A methionine on a strand of the target, with a phenylalanine and a second methionine nearby, marks the site on Campylobacter NADPH-dependent 7-cyano-7-deazaguanine reductase where this 86-residue minibinder sits. All structures and binding effects here are computed predictions, not experimental findings.

Target sequence: MRYGEKEIKEFDVENMEVWPNDAKNDYVIKITLPEFMCCCPRSGYPDFATIYLEYIPNKLVVELKAIKLYINTFMYRNVSHEASINEIYNTLKEKLDPKWIKVVGDFNPRGNVHTVIECRSDLVVPQ

Starting binder: QKLSPEEQRERNIQILLKKIAEYLGMDKDDFDPDDPEFEKDFQENKHKLKALKKYYPLIDFDKVESAKDLYKAVEKVIDEAVKADQ

This is the structural model for those sequences.
Amino acid sequence: MRYGEKEIKEFDVENMEVWPNDAKNDYVIKITLPEFMCCCPRSGYPDFATIYLEYIPNKLVVELKAIKLYINTFMYRNVSHEASINEIYNTLKEKLDPKWIKVVGDFNPRGNVHTVIECRSDLVVPQ
Amino acid sequence: QKLSPEEQRERNIQILLKKIAEYLGMDKDDFDPDDPEFEKDFQENKHKLKALKKYYPLIDFDKVESAKDLYKAVEKVIDEAVKADQ
């Protein structure tokens, strides 16, 4: 048995199935996950969103059932809009080690507020 | 393309129901409580709902006897969320 083997959501990422990227050209993979759900950490009510994942693969391509299963793990999570999308972005960036990645969470409006969270590996904070 | 508020409500209800059904081991595209085969699968798996109580304390799983009861319990939570935002 391996020390440090995780029993939390990060362990689920270790089991995320990936395939070798054998393509010689750079290309963009675009995946839409329209049934994202998590729970509001203050109220416990469900939050719904569409996740848009885009990446230029390096060595690895994520298996589509695996990304669906990973995203579904958030149905149990009490997590903010910002925290959930940042976690997904960081997790996928680390797992896939892509040349470029963008994750957008487009949340259903709540209380007349529409939140869209965009994480990009090329994002530069203006000085 | 935009969904009407009622279309969005029903979509949200179906998303939560589908995820609960997937947890129960029922890989269904739609939650259809009027289908006898769906209800049979639900009855065989509803004992697993007990484990979801800690994750969804707002859903009264103890009052769920049928797939139709689960639909109503989820509908209530979705509607309450909308009212809380008002």

The binder's first helix crosses that methionine, target Met37, along with Phe48 and Met75. Its second helix and the following loop reach target Tyr76 and Cys39, and its third helix lies along target Tyr45. Each variant makes replacements in the incumbent, the best binder so far.

## Variant 1: R11L

Binder Arg11, in the first helix, hydrogen-bonds to the backbone of target Pro34. Is complex formation favoured or disfavoured by R11L?

Disfavoured, in the prediction, so the starting design stays. Leu11 makes no lasting contact, and its side chain cannot donate a hydrogen bond, which probably explains the loss.

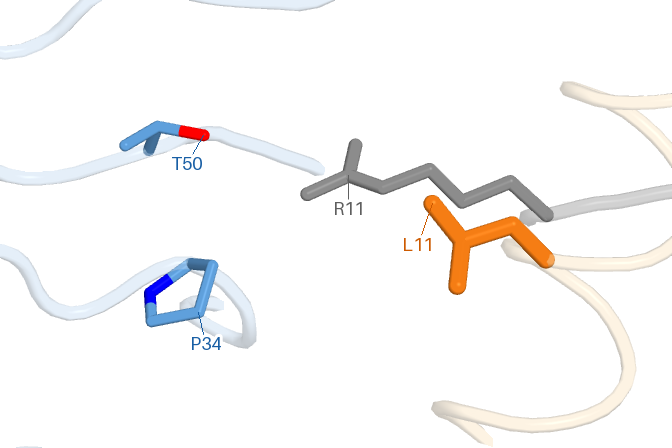
R11L beside target Pro34 and Thr50, with the old side chain gray, the new one orange and target residues blue. Only one of the repeated predictions is pictured each time, with dashes for its possible hydrogen bonds; some don't hold up in repeat predictions, and the text doesn't count them.

## Variant 2: E22L

Binder Glu22, in the first helix, hydrogen-bonds to target Asn72. Is it correct to say that E22L outperforms the incumbent?

Yes; it is predicted to bind better and becomes the incumbent. Leu22 rests against target Tyr3, Ile8 and Asn72. Covering this largely nonpolar patch seems worth more than the hydrogen bond.

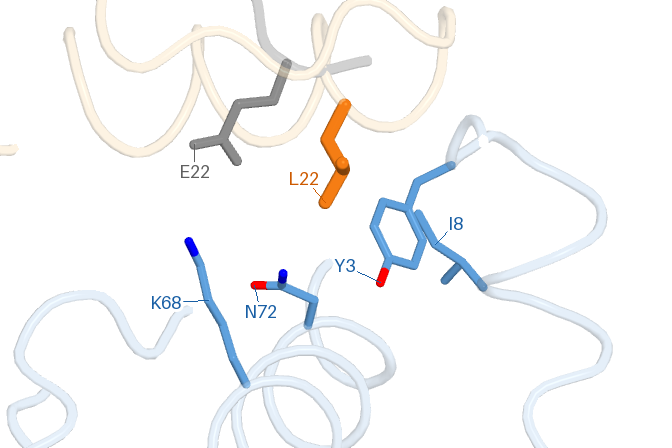
E22L with target Tyr3, Ile8, Lys68 and Asn72.

## Variant 3: N12K/K19Q/L22V/Y23Q

Along the first helix, Asn12 contacts target Phe48 and Asn108, Lys19 spans target Glu35, Met37, Asn72 and Met75, Leu22 covers its patch, and Tyr23 hydrogen-bonds to target Glu5. After N12K/K19Q/L22V/Y23Q, does the binder bind more or less avidly?

Far less avidly, by prediction. The hydrogen bonds to target Asn108, Asn72 and Glu5 disappear, Val22 loses the patch, and Gln23 touches target Ile8 and Met75 instead. Binder Tyr56 also loses contacts. No single replacement can be blamed.

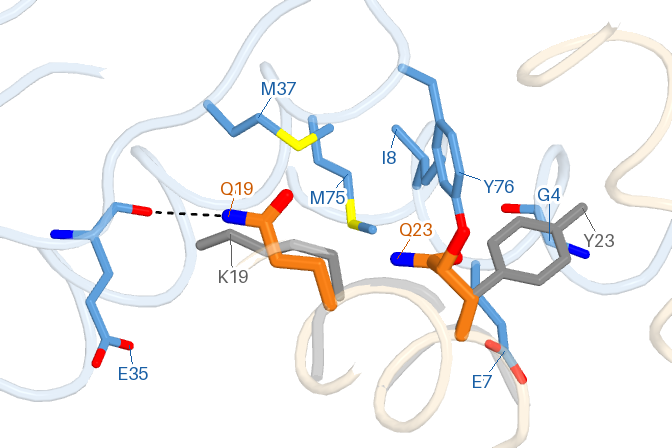
Y23Q and K19Q with target Ile8, Glu35, Met37 and Met75.

## Variant 4: I15R/L22F/I78S/E80D

Binder Ile15 touches target Glu35 and Phe48, and Leu22 holds its patch. In the third helix, Ile78 meets target Phe48 and Glu80 meets target Tyr45. Does I15R/L22F/I78S/E80D favour or disfavour the complex?

The modelled complex is strongly disfavoured. Arg15 bonds to the target Pro34 backbone while binder Arg11 lets go of it. Phe22 adds target Leu69 and Asp80 keeps its partner, but Ser78 leaves target Phe48. Poorer nonpolar cover of that ring may contribute, though the effects cannot be separated.

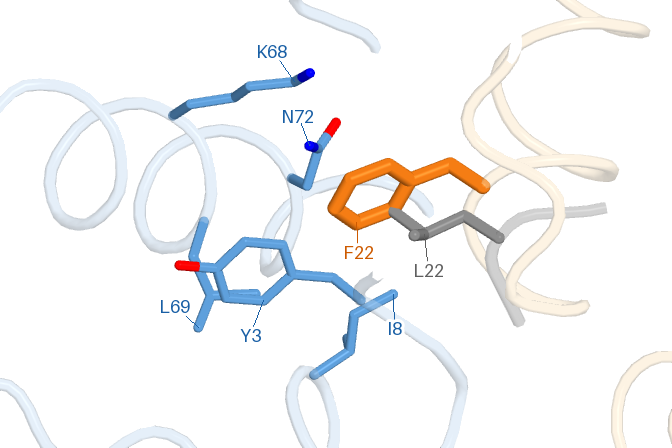
L22F with target Tyr3, Ile8, Leu69 and Asn72.

## Variant 5: A51S

Binder Ala51, in the second helix, only grazes target Glu5. Does A51S outperform the incumbent?

No; predicted performance is on par, and alanine stays. Ser51 hydrogen-bonds to target Glu5, but this may merely replace bonds that both groups could make with water.

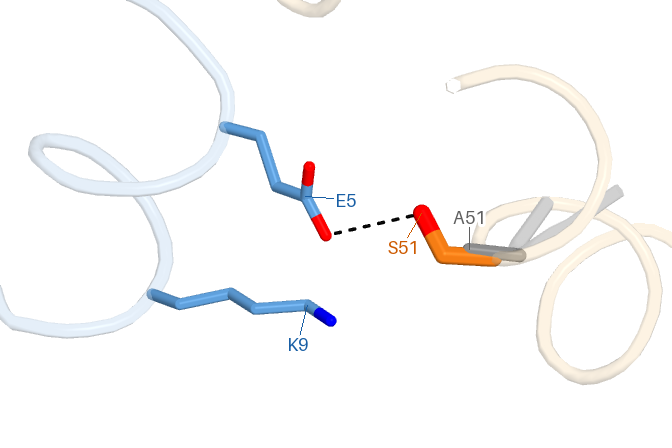
A51S with target Glu5 and Lys9.

## Variant 6: K19R

Binder Lys19 lies against target Met37 and Met75 while hydrogen-bonding to Asn72 and the Glu35 backbone. After K19R, is binding more or less avid?

Less avid, the prediction suggests. Arg19 keeps those interactions and adds packing, so the contacts do not explain the decline.

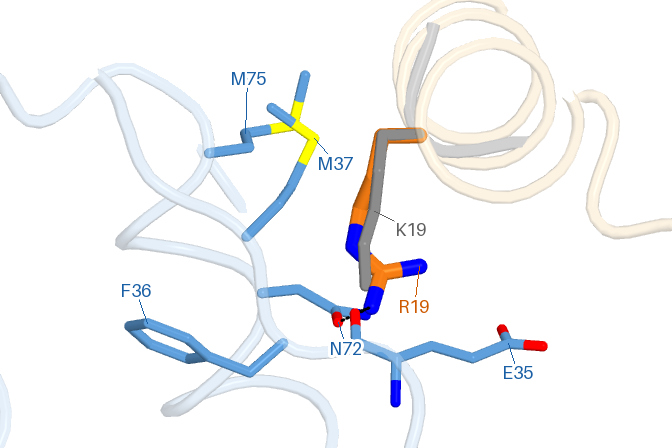
K19R with target Glu35, Met37, Asn72 and Met75.

## Variant 7: L16Q

Binder Leu16, in the first helix, leans on target Met37. Is complex formation favoured or disfavoured by L16Q?

Heavily disfavoured, as computed. The binder can no longer be placed reliably on the target. A polar amide probably pays a steep price for shedding water against this nonpolar surface.

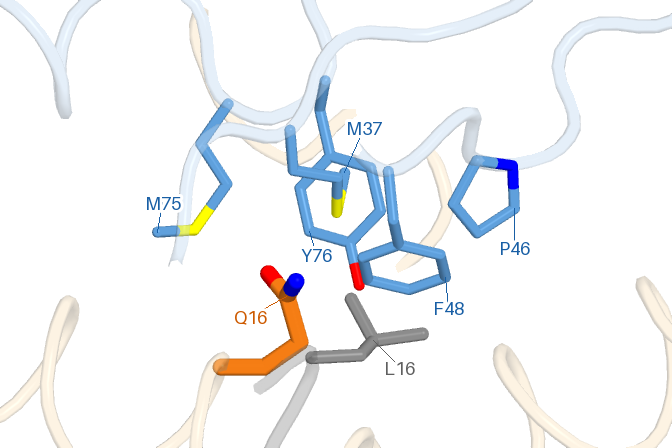
L16Q with target Met37, Pro46 and Phe48.

## Variant 8: K19W

Binder Lys19 combines packing on the target's methionines with hydrogen bonds at its tip. Is it correct that K19W outperforms the incumbent?

No; it is predicted to underperform by a wide margin. Trp19 keeps only target Met75, and binder Leu22 slips off target Asn72. A rigid ring apparently cannot reach the polar partners that slender lysine does.

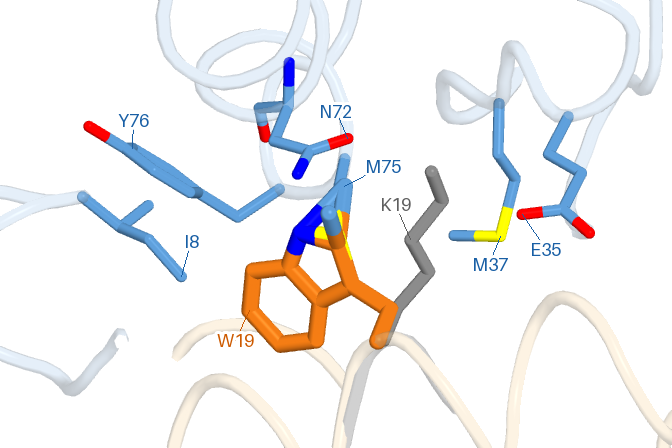
K19W with target Glu35, Met37, Asn72 and Met75.

## Variant 9: K18E/Y23N/D27Q/V77R

Binder Lys18 forms a salt bridge with target Glu35, Tyr23 bonds to target Glu5, loop residue Asp27 brushes target Tyr3, and Val77 touches target Tyr45. After K18E/Y23N/D27Q/V77R, does the binder hold on more or less avidly?

Much less avidly in the model, with no dependable bound arrangement. Repulsion between binder Glu18 and target Glu35 is one plausible cause, but the other replacements could matter as much.

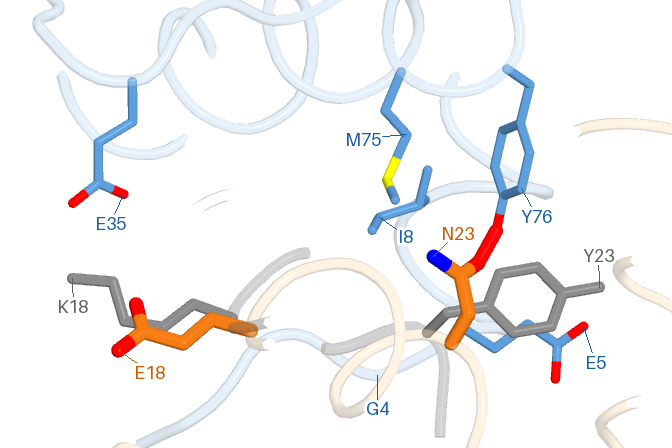
Y23N and K18E with target Glu5, Glu35 and Tyr76.

## Variant 10: L16F

Binder Leu16 has target Met37 as its partner. Does L16F favour or disfavour complex formation?

Formation is predicted to be favoured, and this variant becomes the incumbent. Phe16 keeps target Met37 and extends to Pro46 and Phe48. The larger ring likely fills out a hydrophobic surface, consistent with glutamine's poor showing here.

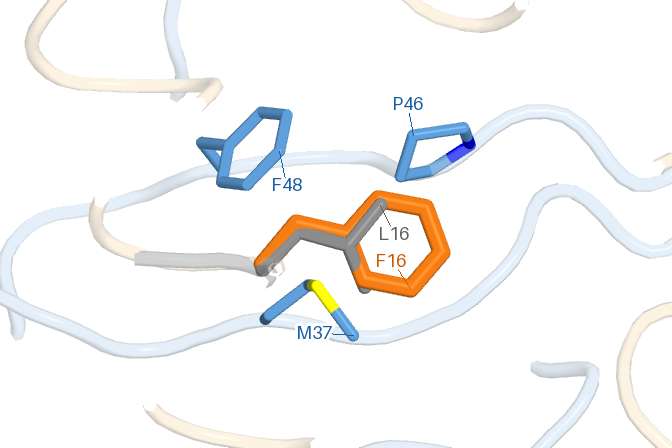
L16F with target Met37, Pro46 and Phe48.

## Variant 11: L22E/Y23F/P33A/L58I

Binder Leu22 covers target Tyr3, Ile8 and Asn72, and Tyr23 contacts target Glu5 and Tyr76. In the binder's loops, Pro33 has no regular partner and Leu58 touches target Tyr45. Does L22E/Y23F/P33A/L58I outperform the incumbent?

No; it underperforms in the prediction. Glu22 pairs with target Lys68 and Asn72 but gives up the nonpolar patch. Phe23 loses target Tyr76 and a hydrogen bond to Glu5, while Ala33 and Ile58 change little. Undoing the earlier E22L gain probably contributes.

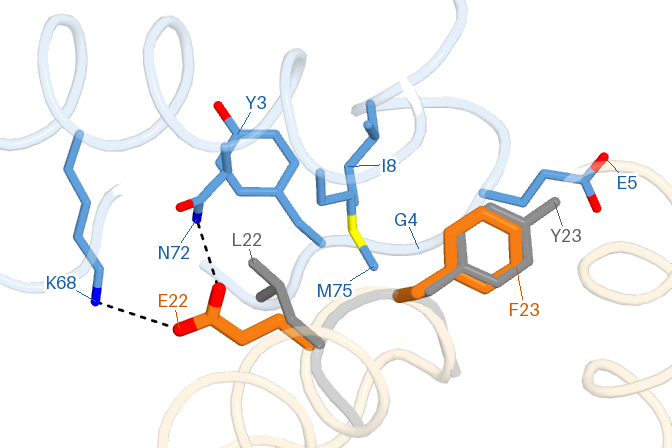
Y23F and L22E with target Tyr3, Glu5, Ile8, Lys68 and Asn72.

## Variant 12: D41E

Binder Asp41, in the second helix, has no persistent target contact. After D41E, is binding more or less avid?

Apparently neither; computed binding looks unchanged, and aspartate stays. The longer Glu41 just skims target Arg2, presumably too lightly to matter.

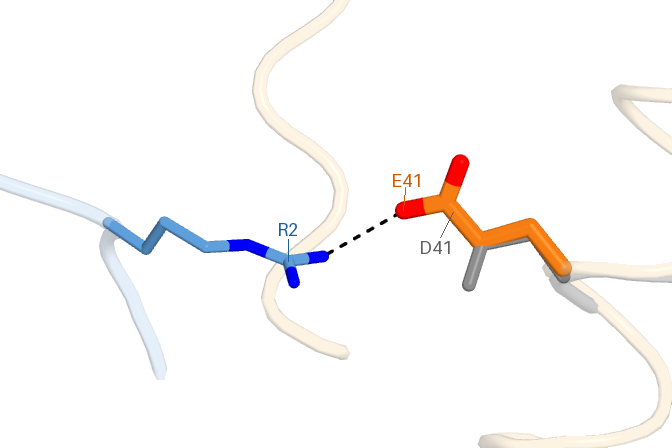
D41E with target Arg2.

## Variant 13: Y23L/D27E/L49V/E80D

Binder Tyr23 contacts target Glu5 and Tyr76, Asp27 grazes target Tyr3, and Glu80 touches target Tyr45. Leu49, in the second helix, has no steady partner. Is the complex favoured or disfavoured by Y23L/D27E/L49V/E80D?

Favoured, as modelled, and all four replacements enter the incumbent. Leu23 sits against target Glu5 and Met75, while binder Lys54 gains a salt bridge, and Tyr55 a hydrogen bond, with that glutamate. Glu27 brushes target Arg2, Val49 and Asp80 gain no partners, and binder Leu22 leaves target Asn72. The rearrangement around target Glu5 may explain the gain, but no replacement earns the credit alone.

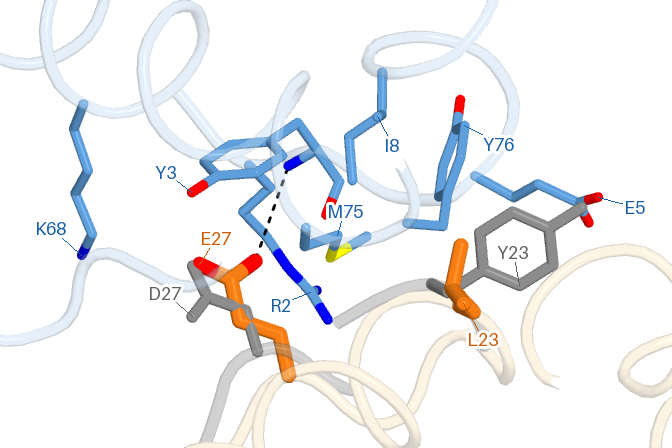
Y23L and D27E with target Arg2, Tyr3, Glu5 and Met75.

## Variant 14: A81L

Binder Ala81, in the third helix, rests on target Tyr45. Is it correct to say that A81L outperforms the incumbent?

No; expected binding is on par, so alanine remains. Leu81 also reaches target Arg110, but binder Val77 loses target Pro46, so the changes may cancel.

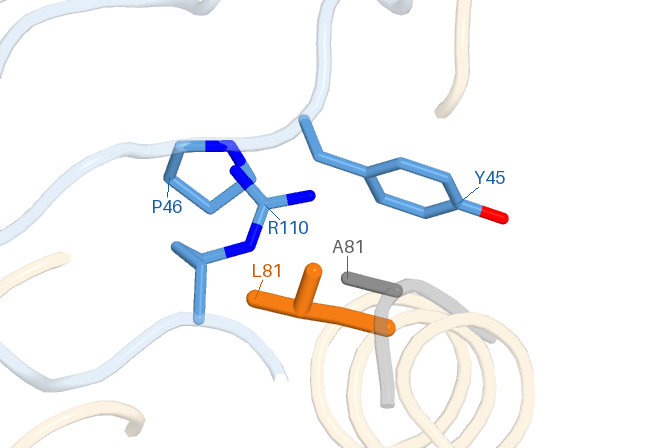
A81L with target Tyr45, Pro46 and Arg110.

## Variant 15: N12D/L23F/L58I/V74I

Binder Asn12 meets target Phe48 and Asn108, Leu23 meets target Glu5 and Met75, and Leu58 meets target Gly44 and Tyr45. Val74, in the third helix, lacks a regular partner. After N12D/L23F/L58I/V74I, does the binder bind more or less avidly?

Less avidly, by prediction. Asp12 keeps its contacts and Ile74 gains none. Phe23 adds target Tyr76 and a backbone bond to Glu5, while Ile58 loses target Gly44. Binder Lys54 and Tyr55 both release target Glu5, a plausible cost that cannot be assigned to one replacement.

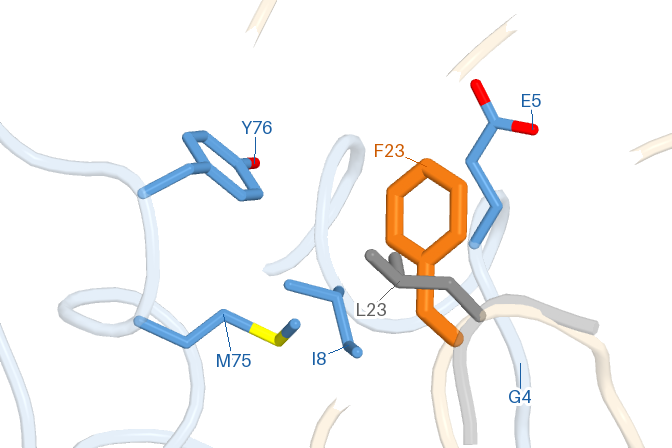
L23F with target Glu5, Met75 and Tyr76.

## Variant 16: N12W

Binder Asn12 lies on target Phe48 and hydrogen-bonds to target Asn108. Is complex formation favoured or disfavoured by N12W?

Neither; predicted formation is essentially unaffected, and asparagine stays. Trp12 touches both partners without the hydrogen bond, and some third-helix contacts lapse. Its broader surface may offset those losses.

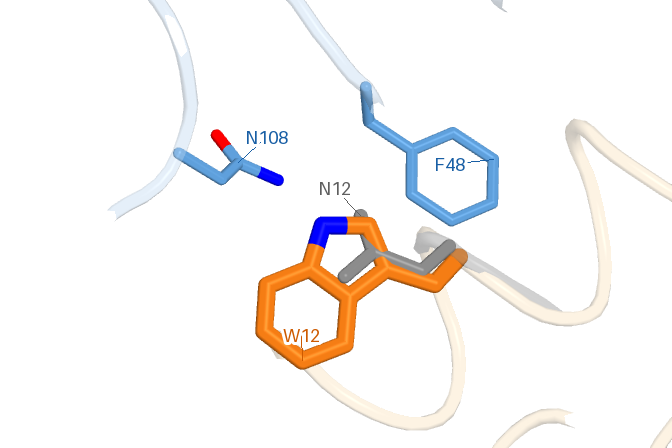
N12W with target Phe48 and Asn108.

## What the target wants

The best design overall is variant 13, which carries L16F/E22L/Y23L/D27E/L49V/E80D. It is predicted to bind far better than the start, with a confidently modelled interface.

Final binder: QKLSPEEQRERNIQIFLKKIALLLGMEKDDFDPDDPEFEKDFQENKHKVKALKKYYPLIDFDKVESAKDLYKAVEKVIDDAVKADQ

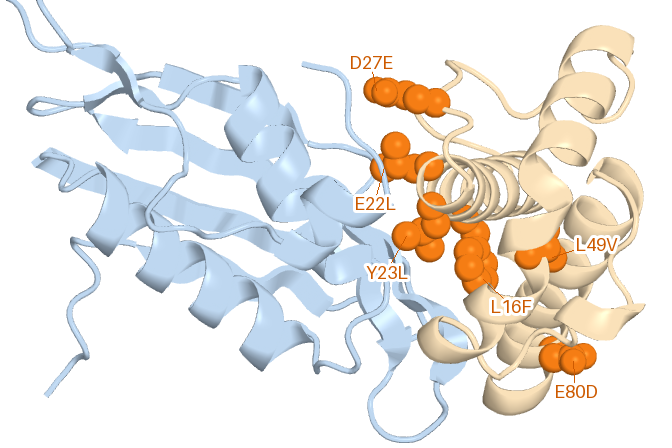
The whole final complex, with the target pale blue, the binder pale orange and side chains that differ from the start as orange spheres.

The predictions favour nonpolar side chains along the binder's first helix: phenylalanine at 16 over target Met37, Pro46 and Phe48, and leucine at 22 against target Tyr3 and Ile8. Beside these they favour specific hydrogen-bond donors, Arg11 for the target Pro34 backbone and Lys19 for target Asn72 and the Glu35 backbone.

With less certainty, since the evidence comes from grouped replacements, they favour binder Leu23 with Lys54 and Tyr55 engaging target Glu5, binder Ile15 and Ile78 on target Phe48, and binder Lys18 opposite target Glu35. Binder Tyr56, on the target's methionines, and Asp85, paired with target Arg110, also form part of the interface but are untested.

The predictions argue against glutamine at binder position 16, glutamate at 22, leucine at 11, and tryptophan or even arginine at 19. New contacts from positions 41, 51 and 81, or more bulk at 12, bring no clear predicted gain.